Nanobody variants against a Carnobacteriaceae superoxide dismutase

A tryptophan, the second of an adjacent pair in an aromatic loop, marks this site on a superoxide dismutase from Carnobacteriaceae. All structures and outcomes here are computed predictions, untested by experiment.

Target sequence, possibly a single domain: MYQVVTLFGEYEPWWFFEDWKEEIVSFEQFDSFSEANQNYHEKYIKLIGDYENYVTKKHYLTAFWNEEEKRYCEDCEDDIQLFHSIMLLKEEKPMEINHQVGSV

Starting nanobody: EVQLVESGGGLVQPGGSLRLSCAASGFTSDKFYMSWVRQAPGKGLEWVAVILGEGGQTDYVDSVKGRFTISRDNAKKSLYLQMNSLRAEDTAVYYCARNKLGGYYGSISAISVRGQGTLVTVSS

Co-folded model of the target and the binder:
Amino acid sequence: MYQVVTLFGEYEPWWFFEDWKEEIVSFEQFDSFSEANQNYHEKYIKLIGDYENYVTKKHYLTAFWNEEEKRYCEDCEDDIQLFHSIMLLKEEKPMEINHQVGSV
Amino acid sequence: EVQLVESGGGLVQPGGSLRLSCAASGFTSDKFYMSWVRQAPGKGLEWVAVILGEGGQTDYVDSVKGRFTISRDNAKKSLYLQMNSLRAEDTAVYYCARNKLGGYYGSISAISVRGQGTLVTVSS
């Protein structure tokens, strides 16, 4: 089973803290990688159009943000950056891929 | 006032190791990420590593992954960088830094405070 997950919160998606699922906005499951990959890229293209900044790790873990979208943190007396994220997961975990494509 | 004081820099041969230390004072919140950044001769500032305040999660620039290890001791208010398998291109002034909460940690613009730096020279 493959999952395409969208998240919104104060952390980039790749940290996987114990409570990371509390940031999930949408969760979709697919039997095939091909269907999951298509769904991931459809979301990626939409987010590229809406957000100035993004970083991808492990090929399928992407955080998107605009610098203006922040939340005030009373304990910190400062603003915290908010992230919109998408992930393609296998069995709810990051897919294992060689560190760099094209290392050959 | 927030103060960061780096130490542990020096001259080392390629393949050698160094451990950098940073003494932090003037803040108590474990929510701040801490970073190491560096500036090689004639170049701009480069982010090297980050450690989160909660949970101890870390990330590194690709060029140092597997060679450098960031750690922190919140009780001692100290930050460390263990540098192994050093290369000539690691020659730089290394800065201990506290991150802004309102930015992506891999951007130099995410640094709110940094120390005066400690020089690391990797040379034969």

Numbering runs sequentially along each chain, with no antibody scheme. At the start, target Trp15 lies against binder Leu52, Gln57 and Asp59 in CDR2 and Tyr105 in CDR3. Binder Leu101 and Gly102 pair through their backbones with a target strand at Gln81 and Asp79. Each design mutates the parent sequence, meaning the best nanobody so far, and is compared with it.

Q57W appears detrimental to predicted binding. The parent's Gln57 rests against target Trp15 and Phe17 and hydrogen bonds to the Trp15 backbone. With tryptophan the nanobody cannot be placed reliably, perhaps because the bulky indole cannot reproduce that fit. Gln57 stays.

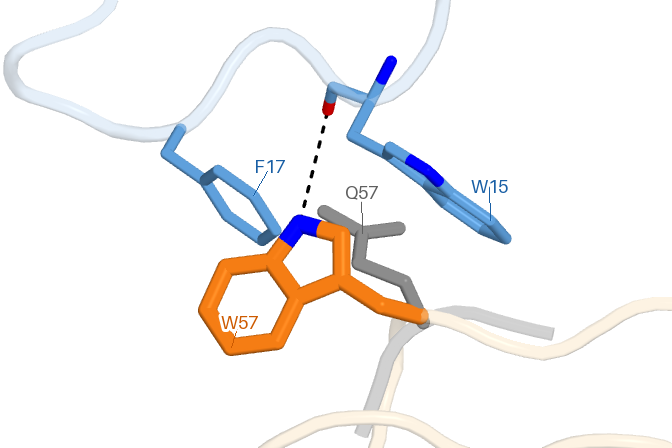
Q57W beside target Trp15 and Phe17, with the old side chain gray, the new one orange and target residues blue. Here and below, any dashes link polar atoms that lie close in one sampled model; the text counts only contacts that most of the models share.

Following Y33W, the target is predicted to be bound less well than by the parent sequence. Binder Tyr33, in CDR1, only grazes target Tyr11 and Glu12, and the mutant has no dependable pose, so the contacts do not explain the loss. The mutation is dropped.

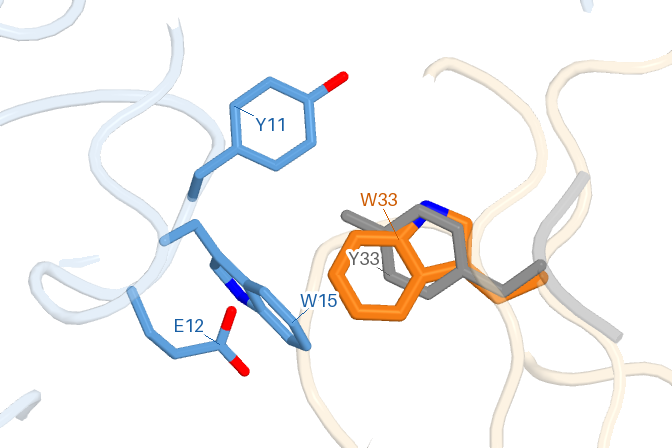
Y33W with target Tyr11, Glu12 and Trp15.

T58Y+G103T is expected to leave binding about as it is. Before and after, binder position 58 merely brushes target Trp15, as position 103 does target Gln81. The larger side chains seem to find little to hold, and neither is kept.

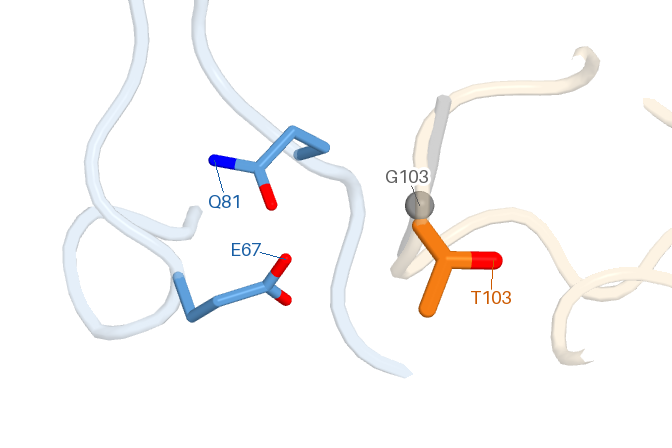
G103T with target Glu67 and Gln81.

E54L+D59L appears harmful to modelled binding. In CDR2, Glu54 sits at the fringe of target Tyr11 and Phe17, while Asp59 lies on target Trp15 and forms a salt bridge with target Lys57. The mutant's placement is uncertain. Losing the charge pair is a plausible cause, though neither mutation is tested alone. The parent sequence stands.

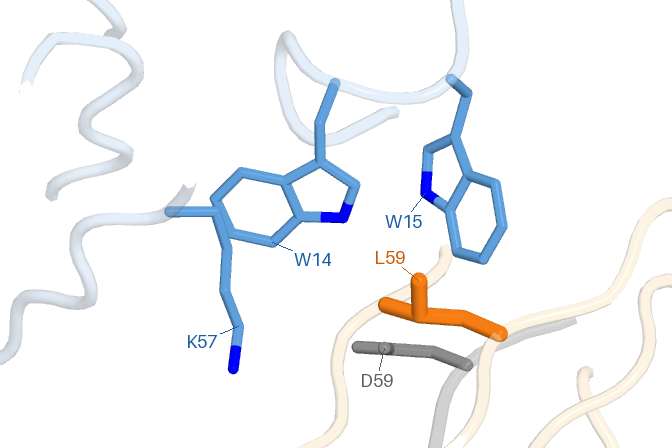
D59L with target Trp14, Trp15 and Lys57.

Following L101R, the target is predicted to be bound far better than by the parent sequence. In CDR3, Leu101 contacts target Cys76 and Ile80. Arginine gives up Cys76, keeps Ile80 and the backbone pairing with target Gln81, and adds a hydrogen bond to the backbone of target Glu10. Its long stem probably stands in for leucine while its charged tip reaches a carbonyl in acidic surroundings. L101R is carried forward.

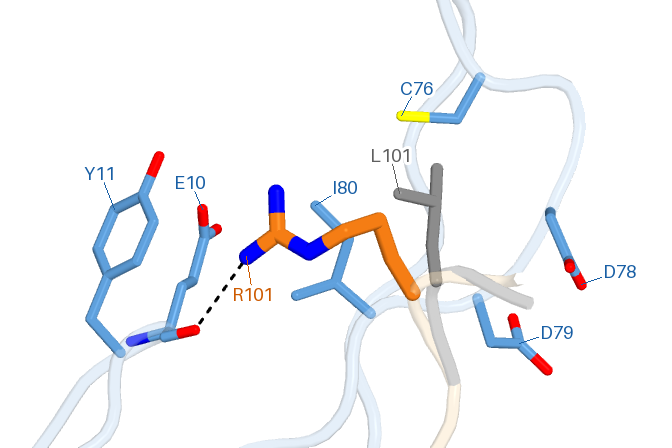
L101R among target Glu10, Tyr11, Cys76, Asp78, Asp79 and Ile80.

Q57F is expected to weaken binding. Phenylalanine still meets target Trp15 and Phe17, but its ring cannot make glutamine's hydrogen bond to the Trp15 backbone. Binder Leu52 also trades target Trp15 for Tyr11, and new hydrogen bonds from binder Tyr33 to target Glu12 and Trp15 do not compensate. As with Q57W, a slim polar side chain seems the better fit, and glutamine remains.

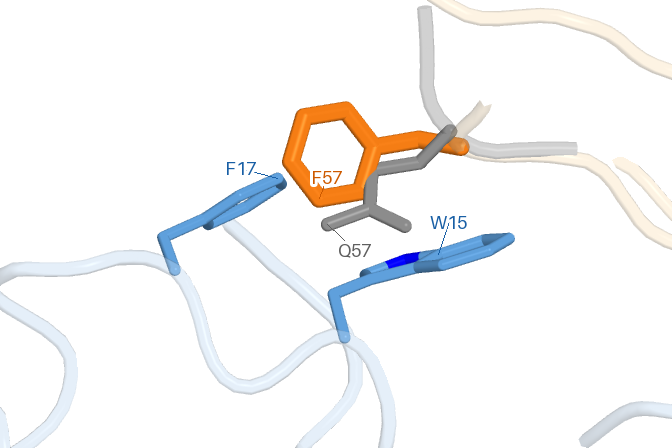
Q57F with target Trp15 and Phe17.

G55E+S107D appears beneficial to predicted binding. Neither original residue makes a lasting contact. In CDR2, Glu55 now lies against target Tyr11 and Phe17 and hydrogen bonds to Tyr11, while Asp107 in CDR3 just reaches target Trp65. The wider footprint may help, but the gain cannot be assigned to either mutation. Both join the parent sequence.

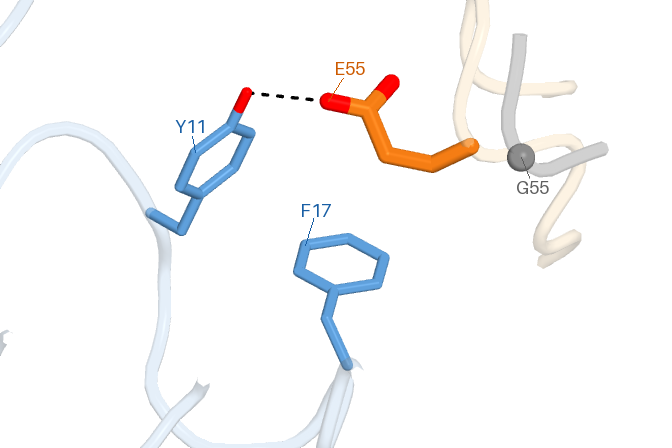
G55E with target Tyr11 and Phe17.

Following L52I+G106E, the target is expected to be bound better than by the parent sequence. Binder Ile52 keeps leucine's contacts with target Trp15 and Phe17 and adds Tyr11. Binder Glu106 forms a salt bridge with target Lys57, where glycine had no stable partner. Either the packing or the charge pair could account for the gain. Elsewhere, binder Phe32 meets target Cys76 and binder Tyr33 hydrogen bonds to target Glu12, although binder Glu55 loses its bond to Tyr11 and nears the similarly charged target Glu18. Both mutations are retained.

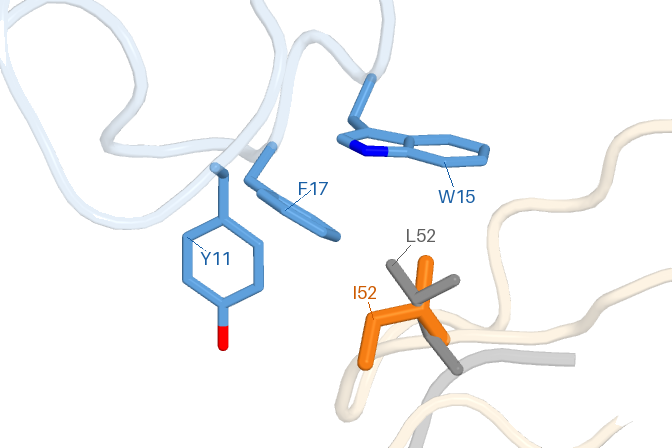
L52I with target Tyr11, Trp15 and Phe17.

Y33V+Y104R is expected to weaken binding greatly. Binder Tyr104 nests among target Glu12, Trp14, Val55, Trp65 and Phe83, while binder Tyr33 bonds to Glu12 and leans on target Trp15. No trustworthy pose emerges for the mutant. Arginine probably suits that largely nonpolar patch poorly, and valine has neither a ring nor a hydroxyl, so both may contribute. Both tyrosines stay.

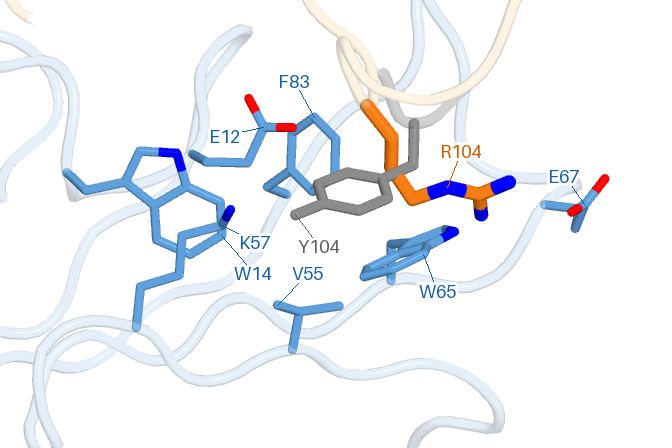
Y104R among target Glu12, Trp14, Val55, Trp65 and Phe83.

Y33K appears detrimental to computed binding. Lysine loses tyrosine's hydrogen bond to target Glu12 and its contact with target Trp15, and scarcely reaches Glu12 despite their opposite charges. Binder Arg101 also lets go of target Glu10 and Tyr11. Together with Y33W, this suggests that the position depends on tyrosine's particular shape and hydroxyl. The parent sequence is unchanged.

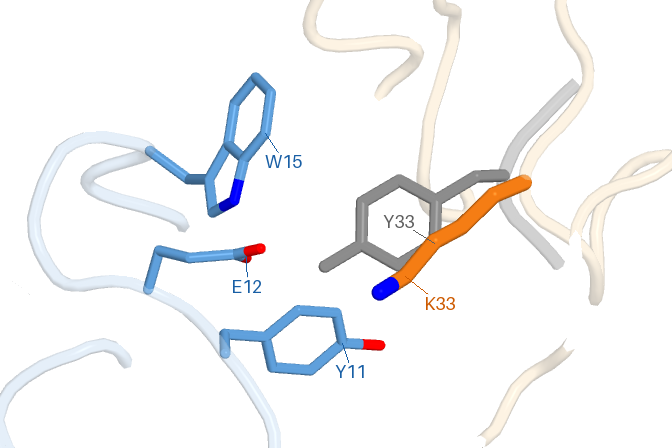
Y33K with target Tyr11, Glu12 and Trp15.

Following R101K, the target is predicted to be bound far less well than by the parent sequence. Binder Arg101 engages target Glu10, Tyr11, Ile80 and Gln81. Lysine loses all of these and makes only a hydrogen bond from its backbone to target Lys70. Positive charge alone therefore seems insufficient. Arginine's reach and flat guanidinium group, which leucine also lacks, are the likely advantage, and it is kept.

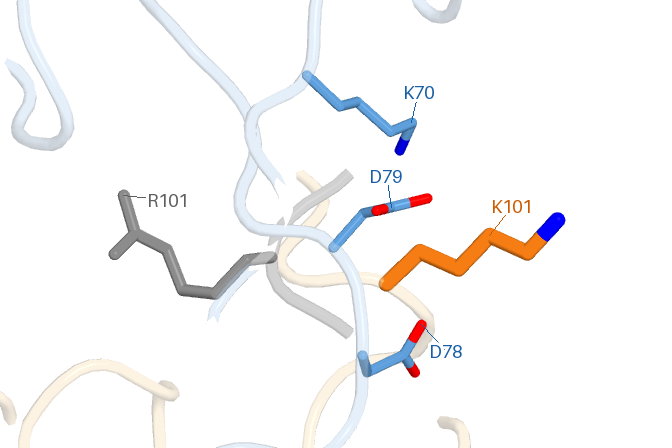
R101K near target Lys70, Asp78 and Asp79, with the old binder overlaid on the new pose.

G102K+E106D is expected to weaken binding sharply. Binder Gly102 uses its backbone to bond with target Lys70 and the backbone of target Asp79. Lysine instead lies against Lys70, forms a salt bridge with target Asp78 and reaches the Asp79 backbone through its side chain. The shorter binder Asp106 loses target Lys57, and binder Ile52 and Tyr104 part from target Phe17 and Phe83, respectively. The new salt bridge apparently cannot offset these losses, and neither mutation is kept.

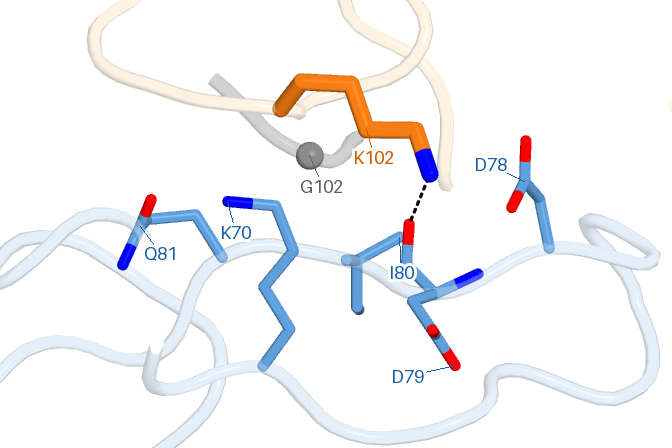
G102K with target Lys70, Asp78, Asp79, Ile80 and Gln81.

I52M+G102V appears highly detrimental to predicted binding. Binder Met52 holds target Tyr11 and Phe17 but loses Trp15. Binder Val102 touches target Lys70 and Asp79 without glycine's hydrogen bonds, and binder Tyr104 again leaves target Phe83. New links from binder Lys31 to target Glu10 and binder Gly103 to target Gln81 do not rescue the design, which is set aside. A side chain at binder position 102 may disrupt the backbone pairing, though both replacements come with another mutation.

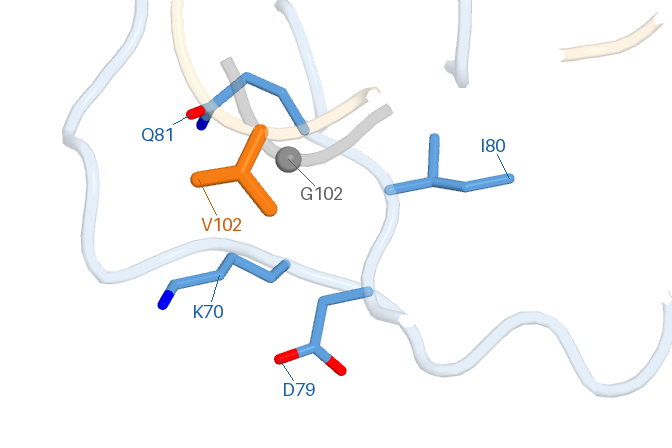
G102V with target Lys70, Asp79, Ile80 and Gln81.

Following F32Y+E55G, the target is predicted to be bound about as well as by the parent sequence, which is retained. Tyrosine at binder position 32 loosens the contact with target Cys76. Removing binder Glu55 sacrifices contact with target Phe17 and a hydrogen bond to the backbone of target Glu18, but also separates like charges. Binder Tyr33 gains packing with target Tyr11 and Glu12, so the effects may cancel. Binder Gln57 loses its bond to target Trp15 here, suggesting that this bond is only part of glutamine's advantage over aromatics.

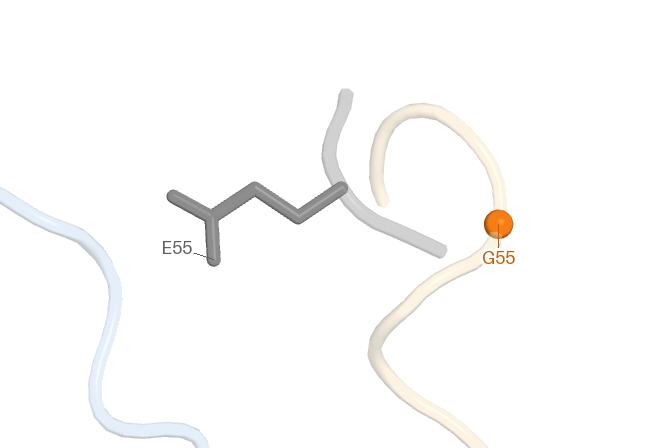
E55G with the old binder overlaid on the new pose and no target residue near enough to draw.

I52F+K100F is expected to weaken binding. Binder Phe52 meets the same target aromatics as isoleucine. In CDR3, Phe100 covers target Cys76, Asp78 and Asp79, where lysine only skims Asp78. However, binder Phe32 loses Cys76 and binder Tyr104 loses target Phe83, so the added bulk may displace existing contacts. The pair is dropped.

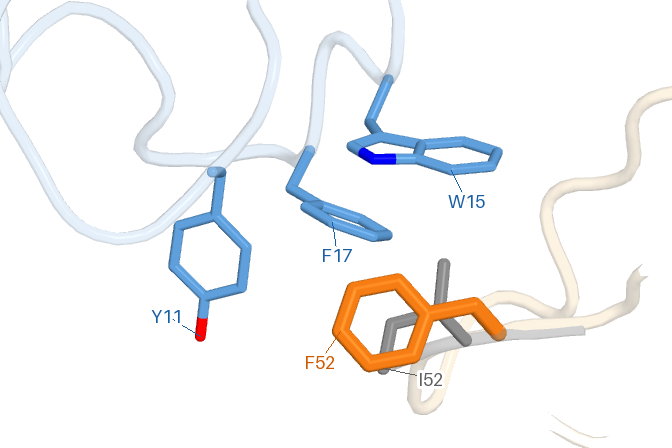
I52F with target Tyr11, Trp15 and Phe17.

I52G+Q57F appears very harmful to modelled binding. Glycine removes nearly all of isoleucine's contact with the target's aromatic loop, and the nanobody repositions. Binder Phe57 leaves target Phe17, lies against target Trp14, Trp15 and Lys57, and pairs with the Trp14 backbone. Binder Lys31 gains bonds to target Tyr11 and Asp19, but binder Tyr33 loses its bond to target Glu12 and binder Asp59 leaves Trp15. The loss exceeds that of Q57F alone in an earlier parent, suggesting that the side chain at 52 helps seat CDR2. Neither mutation is kept.

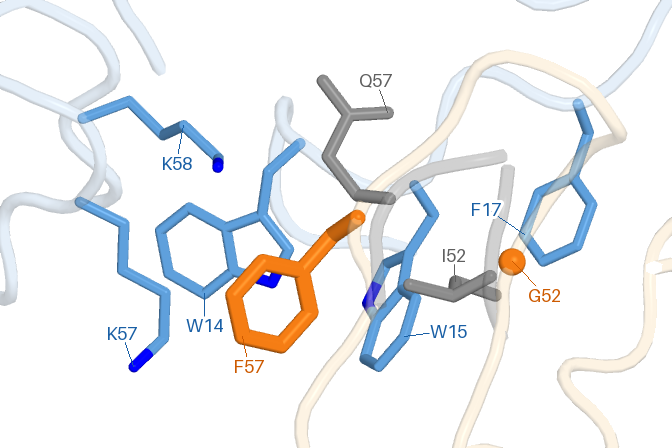
I52G+Q57F near target Trp14, Trp15, Phe17, Lys57 and Lys58, with the old binder overlaid on the new pose.

The best design overall carries L52I+G55E+L101R+G106E+S107D. It is predicted to bind far better than the starting nanobody, with a confidently modelled interface.

Its sequence is: EVQLVESGGGLVQPGGSLRLSCAASGFTSDKFYMSWVRQAPGKGLEWVAVIIGEEGQTDYVDSVKGRFTISRDNAKKSLYLQMNSLRAEDTAVYYCARNKRGGYYEDISAISVRGQGTLVTVSS

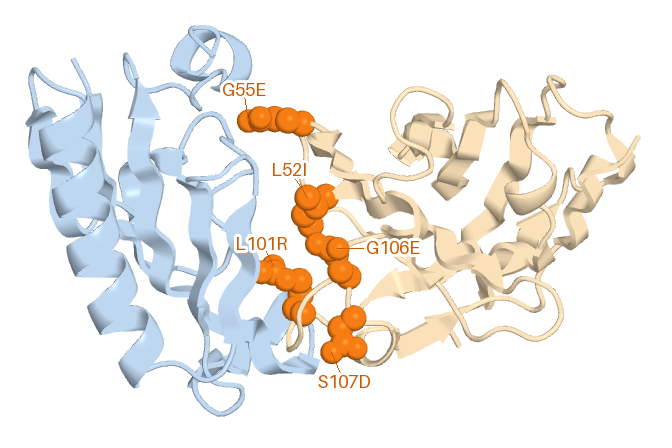
The whole final complex, with the target pale blue, the binder pale orange and side chains that differ from the start as orange spheres.

The predictions favor a binder that covers the target's aromatic loop while pairing CDR3 with the strand at target Asp79 and Gln81. Single mutations give the clearest support to binder Arg101, reaching the target Glu10 backbone, Tyr33, beside target Glu12, and Gln57, against target Trp15 and Phe17. Paired mutations suggest, less firmly, that the binder needs a medium branched hydrophobe at 52, glycine at 102, tyrosine at 104, and acids at 59 and 106 that can reach target Lys57. Binder Tyr105 lies on the target's tryptophan pair but is never varied, while binder positions 32, 55, 58 and 103 tolerate the pairs tried.

The predictions disfavor lysine or leucine at binder position 101, tryptophan or lysine at 33, and aromatics at 57. They also caution against a side chain at 102, an empty position 52, and extra bulk that gains contacts at the expense of existing ones.